The target was a segment of human CEMIP (UniProt Q8WUJ3): NDFAYIEVDGKKYPSSEDGIQVVVIDGNQGRVVSHTSFRNSILQGIPWQLFNYVATIPDNSIVLMASKGRYVSRGPWTRVLEKLGADRGLKLKEQMAFVGFKGSFRPIWVTLDTEDHKAKIFQVVPIPVVKKKKL

The starting binder was a nanobody, numbered sequentially along its chain: QVQLVESGGGLVQPGGSLRLSCAASGFTFSDHEMIWVRQAPGKGPEWIAHIYDSGDTMRDDSTKGRFTISRDNAKNTLYLQMTSLKPEDTALYYCARSWSEHSHHDVRGPGTQVTVSS

The two are predicted to dock like this:
Amino acid sequence: NDFAYIEVDGKKYPSSEDGIQVVVIDGNQGRVVSHTSFRNSILQGIPWQLFNYVATIPDNSIVLMASKGRYVSRGPWTRVLEKLGADRGLKLKEQMAFVGFKGSFRPIWVTLDTEDHKAKIFQVVPIPVVKKKKL
Amino acid sequence: QVQLVESGGGLVQPGGSLRLSCAASGFTFSDHEMIWVRQAPGKGPEWIAHIYDSGDTMRDDSTKGRFTISRDNAKNTLYLQMTSLKPEDTALYYCARSWSEHSHHDVRGPGTQVTVSS
Repeated sequence: NDFAYIEVDGKKYPSSEDGIQVVVIDGNQGRVVSHTSFRNSILQGIPWQLFNYVATIPDNSIVLMASKGRYVSRGPWTRVLEKLGADRGLKLKEQMAFVGFKGSFRPIWVTLDTEDHKAKIFQVVPIPVVKKKKL
Repeated sequence: QVQLVESGGGLVQPGGSLRLSCAASGFTFSDHEMIWVRQAPGKGPEWIAHIYDSGDTMRDDSTKGRFTISRDNAKNTLYLQMTSLKPEDTALYYCARSWSEHSHHDVRGPGTQVTVSS
């Protein structure tokens, strides 16, 4: 199954290329401020584009990530998940979904689901309310 | 000035071994995560191994355990020990800084050529 999307407050953000898609939500107002994808060729090497993108995300942002298709599930790019609140050393399976946070603390709602067949997170995040239906 | 310089490449026969070195200067080496990457002609870059500032490592499965990354913080040097080399390992090998909390400029060396040929 190659379909994948991120949904925020009823609006879907689909992905057409294998890799990782990212949606950034302003934590103060709960609005989606960007939707970007990173194809496997970026993830396979040193993913400077992804590193720079994450570094420029404003503090107090909610960051959603989801895999599409057969994505690069290992490598230096996964350090980004740790920056956004994931535990170090987690092993990604064939699918992943992630709700993370850019900031100086780790909210309790930071969540990673990774499975071989389907990864899915449904989450309500306080102020603002964010619902994510994942792949 | 921040600088990474690789050495130890060369021509080697299949089944041989090489140890690549990466000398770092201009930054606090022990505070940074490091990575080895290779790039064959006409192909995109391919990460080989990653080492955290703690010394923990992550390797790409494609080398099947033949390559080992290590670091010596006292010498500001990163290493890649390569064994059981195959012609498909022929590439430019370079070191780079991985994730940085405050800087996102590419910091990599010019690379050292490894050629595996009979």

Every structure and binding effect described here was predicted by computation rather than measured.

The first candidate made the change H104F in CDR3 of the starting binder, the initial reference. H104 rested against the target's helical residues N52 and A55. Carrying H104F, the binder was predicted to be greatly impaired in binding relative to the reference. No reliable pose emerged to show why, although losing the polar atoms of the histidine ring may have mattered. The change was dropped.

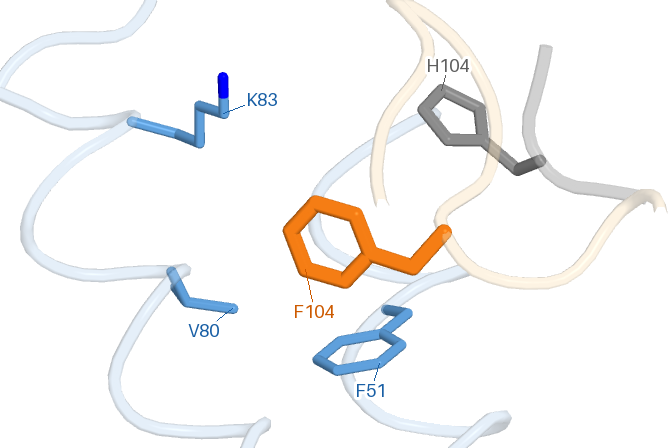
H104F is shown near target F51, V80 and K83, with the old binder laid onto the new pose, the old side chain gray, the new one orange and target residues blue. The close-ups each come from a single predicted structure, whose polar contacts are dashed; the text goes by what most predictions agree on, which may be fewer bonds.

The next change was S98D, at a CDR3 serine that only grazed target W48, F51 and P76. When S98D was modeled, the complex was severely destabilized, and the reference stood. The binder could not be placed with confidence. A likely explanation was that a carboxylate among these nonpolar side chains would give up water without finding a compensating partner.

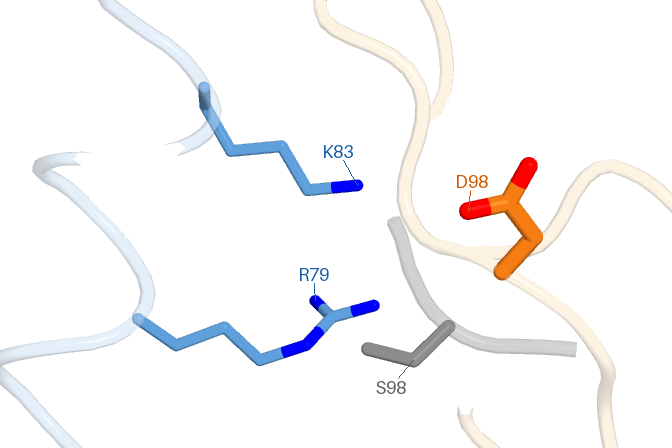
S98D is shown with target R79 and K83, the old binder superimposed on the new pose.

S98A removed the hydroxyl from the same serine beside target W48, F51 and P76. This variant seemed, in the prediction, to bind less strongly than the reference, and it was set aside. Its pose was also uncertain, but the result suggested that simply making the side chain nonpolar did not suit the site.

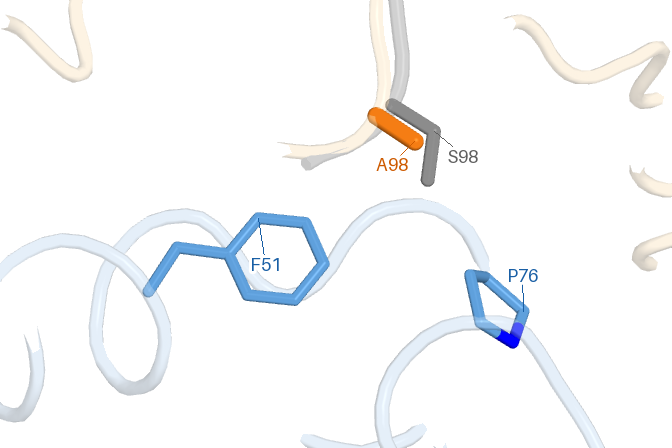
S98A is shown beside target F51 and P76.

S98G removed that lightly touching side chain altogether. With this change, the binder was improved in predicted binding and became the reference. G98 still brushed target W48 and F51 but made no new contact. Glycine tolerates backbone angles that other residues disfavor, so it may have let CDR3 settle more comfortably against the target.

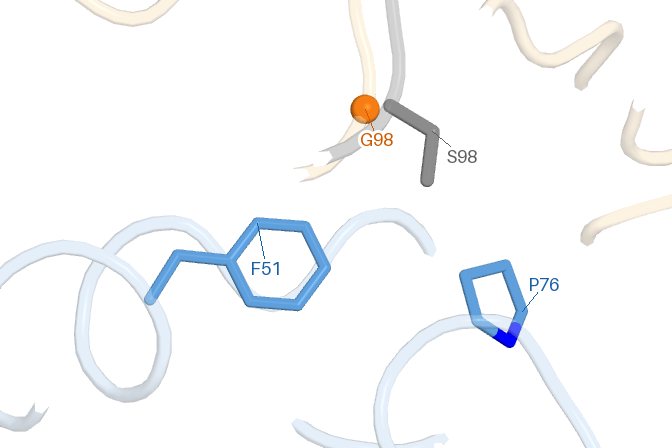
S98G is shown with target F51 and P76.

On this glycine background, A96D replaced an alanine at the base of CDR3 that lay against target I46. When the change was modeled, the complex was strongly destabilized, so alanine stayed. There was no dependable pose to inspect. Because binder I35, V37 and Y94 had also surrounded target I46 in the starting complex, the aspartate probably brought a charge into a hydrophobic cluster.

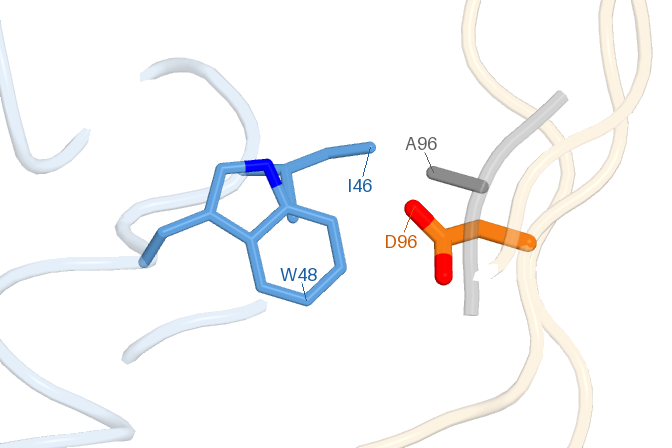
A96D is shown beside target I46 and W48.

The following candidate combined E33D in CDR1 with G98L. E33 lay against target R79 and formed a salt bridge with it, while G98 skimmed target W48 and F51. The modeled variant appeared to bind less strongly than the reference and was not kept. D33 retained the salt bridge, and L98 pressed against target F51 and P76. Elsewhere, binder D53 replaced D56 as the salt-bridge partner of target R88, and binder W47 lost its backbone hydrogen bond to target Q44 and its contact with R74. Leucine may have constrained a loop that preferred glycine, but the effects of the two changes could not be separated.

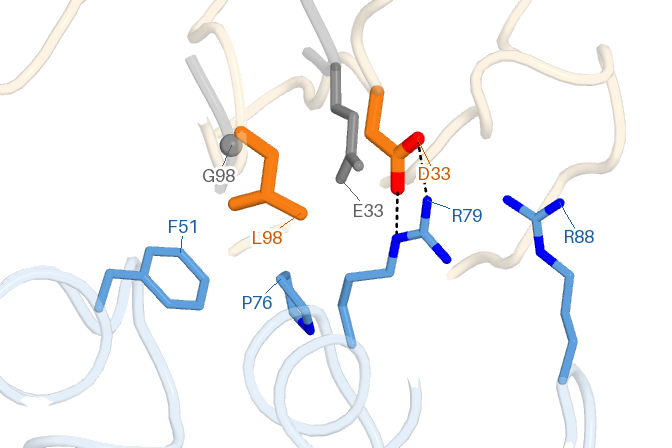
E33D and G98L are shown with target F51, P76, R79 and R88.

E33D was then paired with H50Y in CDR2. Whereas E33 engaged target R79, H50 had no consistent contact with the target. Carrying both changes, the binder was predicted to bind better than the reference, which it replaced. D33 preserved the salt bridge, and Y50 lay against target P76 and R79, although the hydrogen bonds from binder W47 to target Q44 and from binder D106 to target W48 were lost. An aromatic face suits both a proline ring and an arginine side chain, so the larger tyrosine plausibly filled a gap. Since H50Y was not tested alone, the credit belonged to the pair.

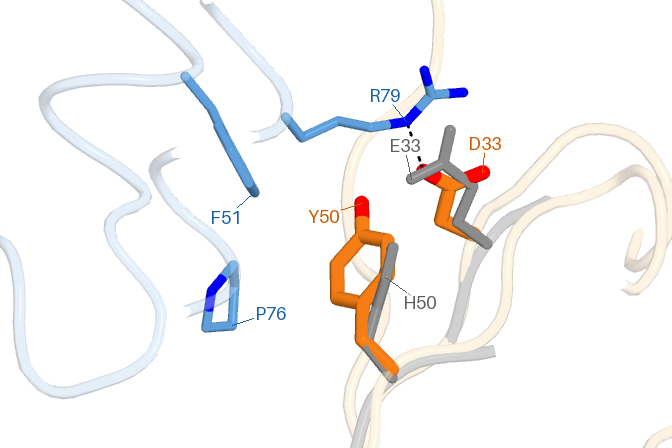
E33D and H50Y are shown with target F51, P76 and R79.

In the reference now bearing D33, Y50 and G98, H104T replaced the histidine resting on target N52. When H104T was modeled, the stability of the complex was essentially unaffected, and histidine was retained. T104 contacted target F51 and formed a backbone hydrogen bond to N52. Binder Y94 and E101 gained packing against target I46 and K83, respectively. However, binder I35 left target I46, binder D61 lost its salt bridge to target R74, and binder R59 approached the like-charged target K91. These gains and losses may have canceled.

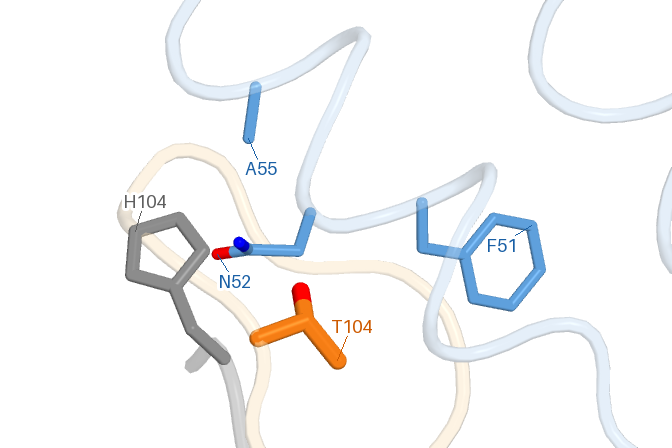
H104T is shown with target F51, N52 and A55.

D106W put a large aromatic residue in place of a CDR3 aspartate that leaned on target W48. The variant seemed by computation to bind about as strongly as the reference, and it was not adopted. W106 spread across target W48, Q49 and N52, and binder Y94, R97 and H104 gained contacts. Meanwhile, binder I35 and A96 came away from target I46, and I35 also left target P76. The added surface was apparently offset by poorer packing at that hydrophobic patch.

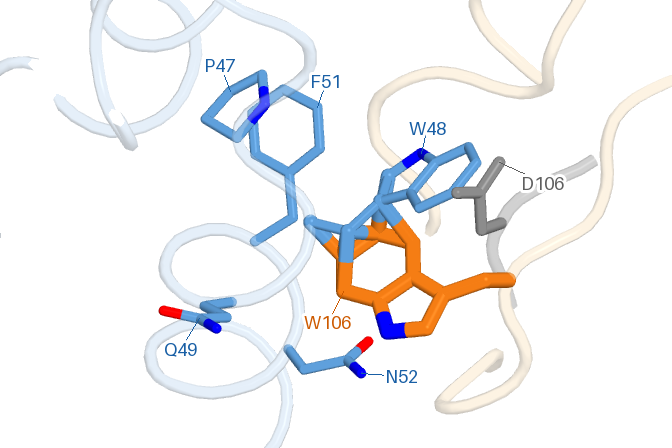
D106W is shown with target P47, W48, Q49, F51 and N52.

W99I altered the CDR3 tryptophan that spanned target F51, V54, A55, R79, V80 and K83. Carrying W99I, the binder was about unchanged in predicted binding, so the reference remained. I99 reached only target F51, V80 and K83. Binder D60 and E101 gained packing against target R74 and K83, respectively, while binder D61 lost its salt bridge to target R74 and binder A96 left target I46. A smaller hydrophobic residue could evidently cover enough of this surface.

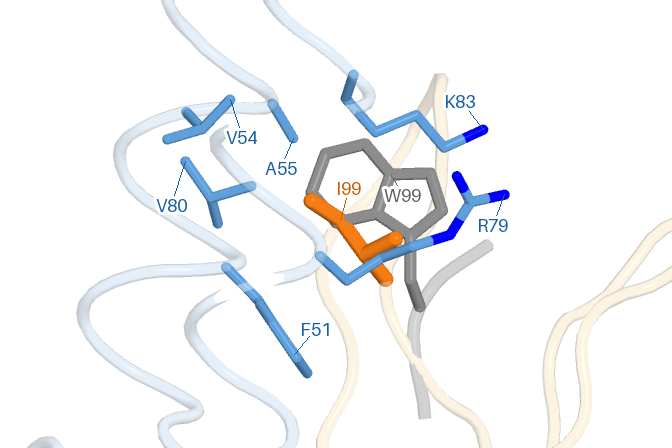
W99I is shown among target F51, V54, A55, R79, V80 and K83.

H104Y substituted tyrosine for the histidine lying against target N52. When H104Y was modeled, the complex was stabilized, and this candidate became the reference. Y104 packed against target W48 and made a backbone hydrogen bond to N52, while binder I35 lost contact with target I46. Threonine had made such a bond without a net gain, which pointed to the ring's contact with W48 as the advantage. Yet phenylalanine had fared very poorly, so the tyrosine hydroxyl, or the changes adopted in between, probably mattered too.

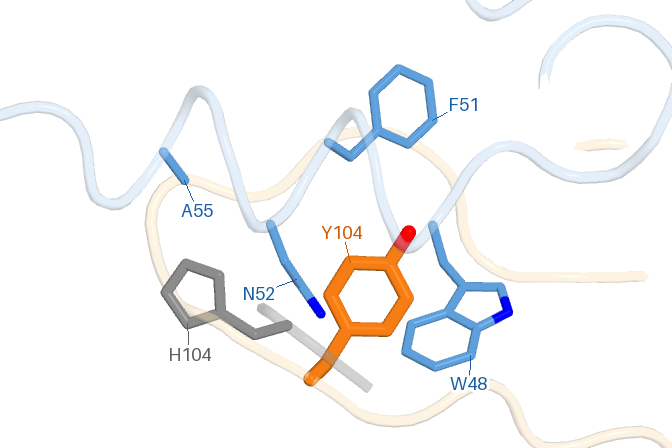
H104Y is shown with target W48, F51, N52 and A55.

With Y104 in place, S103Y enlarged the neighboring CDR3 serine, which scarcely reached target N52 and T56. The predicted binding seemed about as strong as that of the reference, and serine was kept. Y103 settled against both target residues, binder M58 met target G75, and binder R59 touched target G89 and hydrogen-bonded to its backbone. The contacts did not explain why these additions brought no benefit.

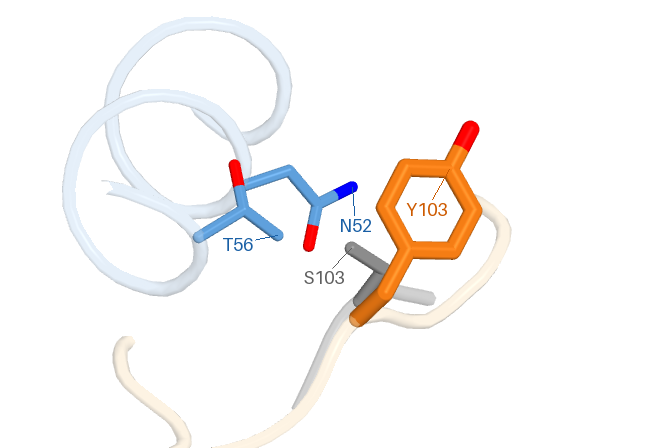
S103Y is shown beside target N52 and T56.

W99L placed leucine where tryptophan covered target F51, V54, A55, R79, V80 and K83. With this change, the binder was impaired in predicted binding relative to the reference, so tryptophan stayed. L99 held target F51, R79 and K83 but, unlike isoleucine, missed V80. Binder I35 shifted from target P76 to I46, binder A96 left I46, and binder Y104 left target W48, though binder D56 and M58 gained contacts. Since leucine and isoleucine are isomers, shape may have mattered more than size, but they were tested against different references.

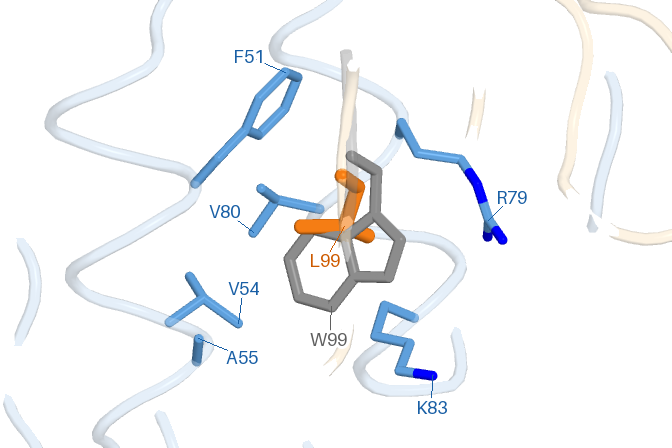
W99L is shown among target F51, V54, A55, R79, V80 and K83.

Y104L replaced the tyrosine that lay against target W48 and hydrogen-bonded through its backbone to N52. When Y104L was modeled, the complex was destabilized, and tyrosine was retained. L104 kept the hydrogen bond but packed against target N52 and T56 instead of W48. Binder I35 moved from target P76 to I46, binder A96 moved from target I46 to W48, and binder M58 met target G75. The result supported the inference that tyrosine's contact with W48 was useful.

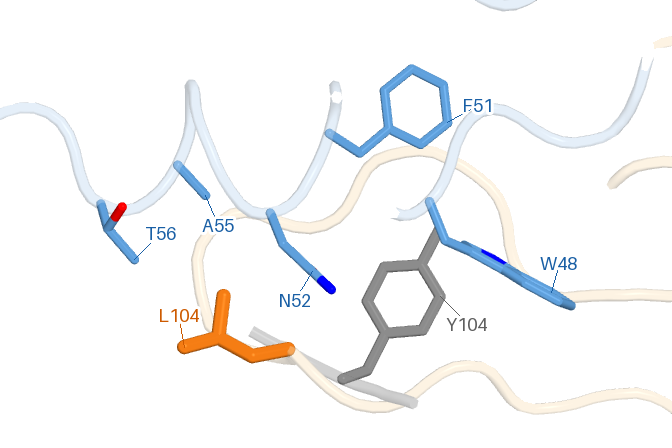
Y104L is shown with target W48, F51, N52, A55 and T56.

The best design overall carried E33D, H50Y, S98G and H104Y. It had a confidently modeled interface and was predicted to bind far better than the starting binder.

Its sequence was: QVQLVESGGGLVQPGGSLRLSCAASGFTFSDHDMIWVRQAPGKGPEWIAYIYDSGDTMRDDSTKGRFTISRDNAKNTLYLQMTSLKPEDTALYYCARGWSEHSYHDVRGPGTQVTVSS

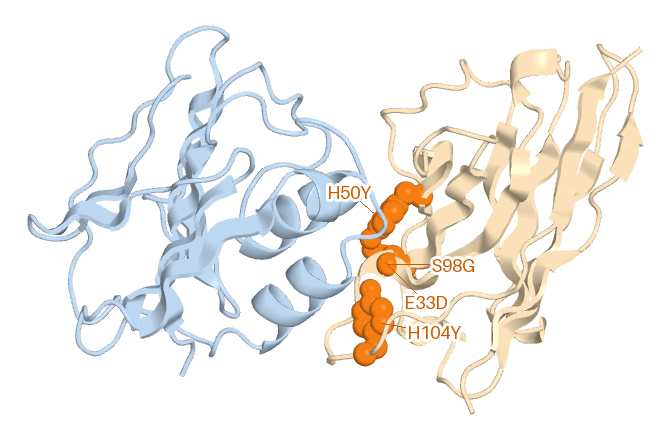
The whole final complex is shown with the target pale blue, the binder pale orange and the side chains that differ from the start as orange spheres.

Taken together, the predictions favored a binder that covered the target's nonpolar patches and paired acidic side chains with its basic ones. Binder V37 and A96 met target I46, while binder I35, W47 and Y50 gathered around target P76. Binder D33, D56, D60 and E101 formed salt bridges with target R79, R88, R74 and K83, respectively, and binder Y52 lay against target R79 and R88 while hydrogen-bonding to E82.

In CDR3, the predictions favored glycine at 98, tyrosine at 104 against target W48, and a well-fitting hydrophobic residue at 99 against target F51 and V80, where isoleucine had matched tryptophan. They argued most strongly against aspartate at 96 or 98 and, in the starting background, phenylalanine at 104. They also disfavored alanine at 98 and leucine at 99 or 104. Larger aromatic residues at 103 and 106 touched more of the target but offered no predicted gain.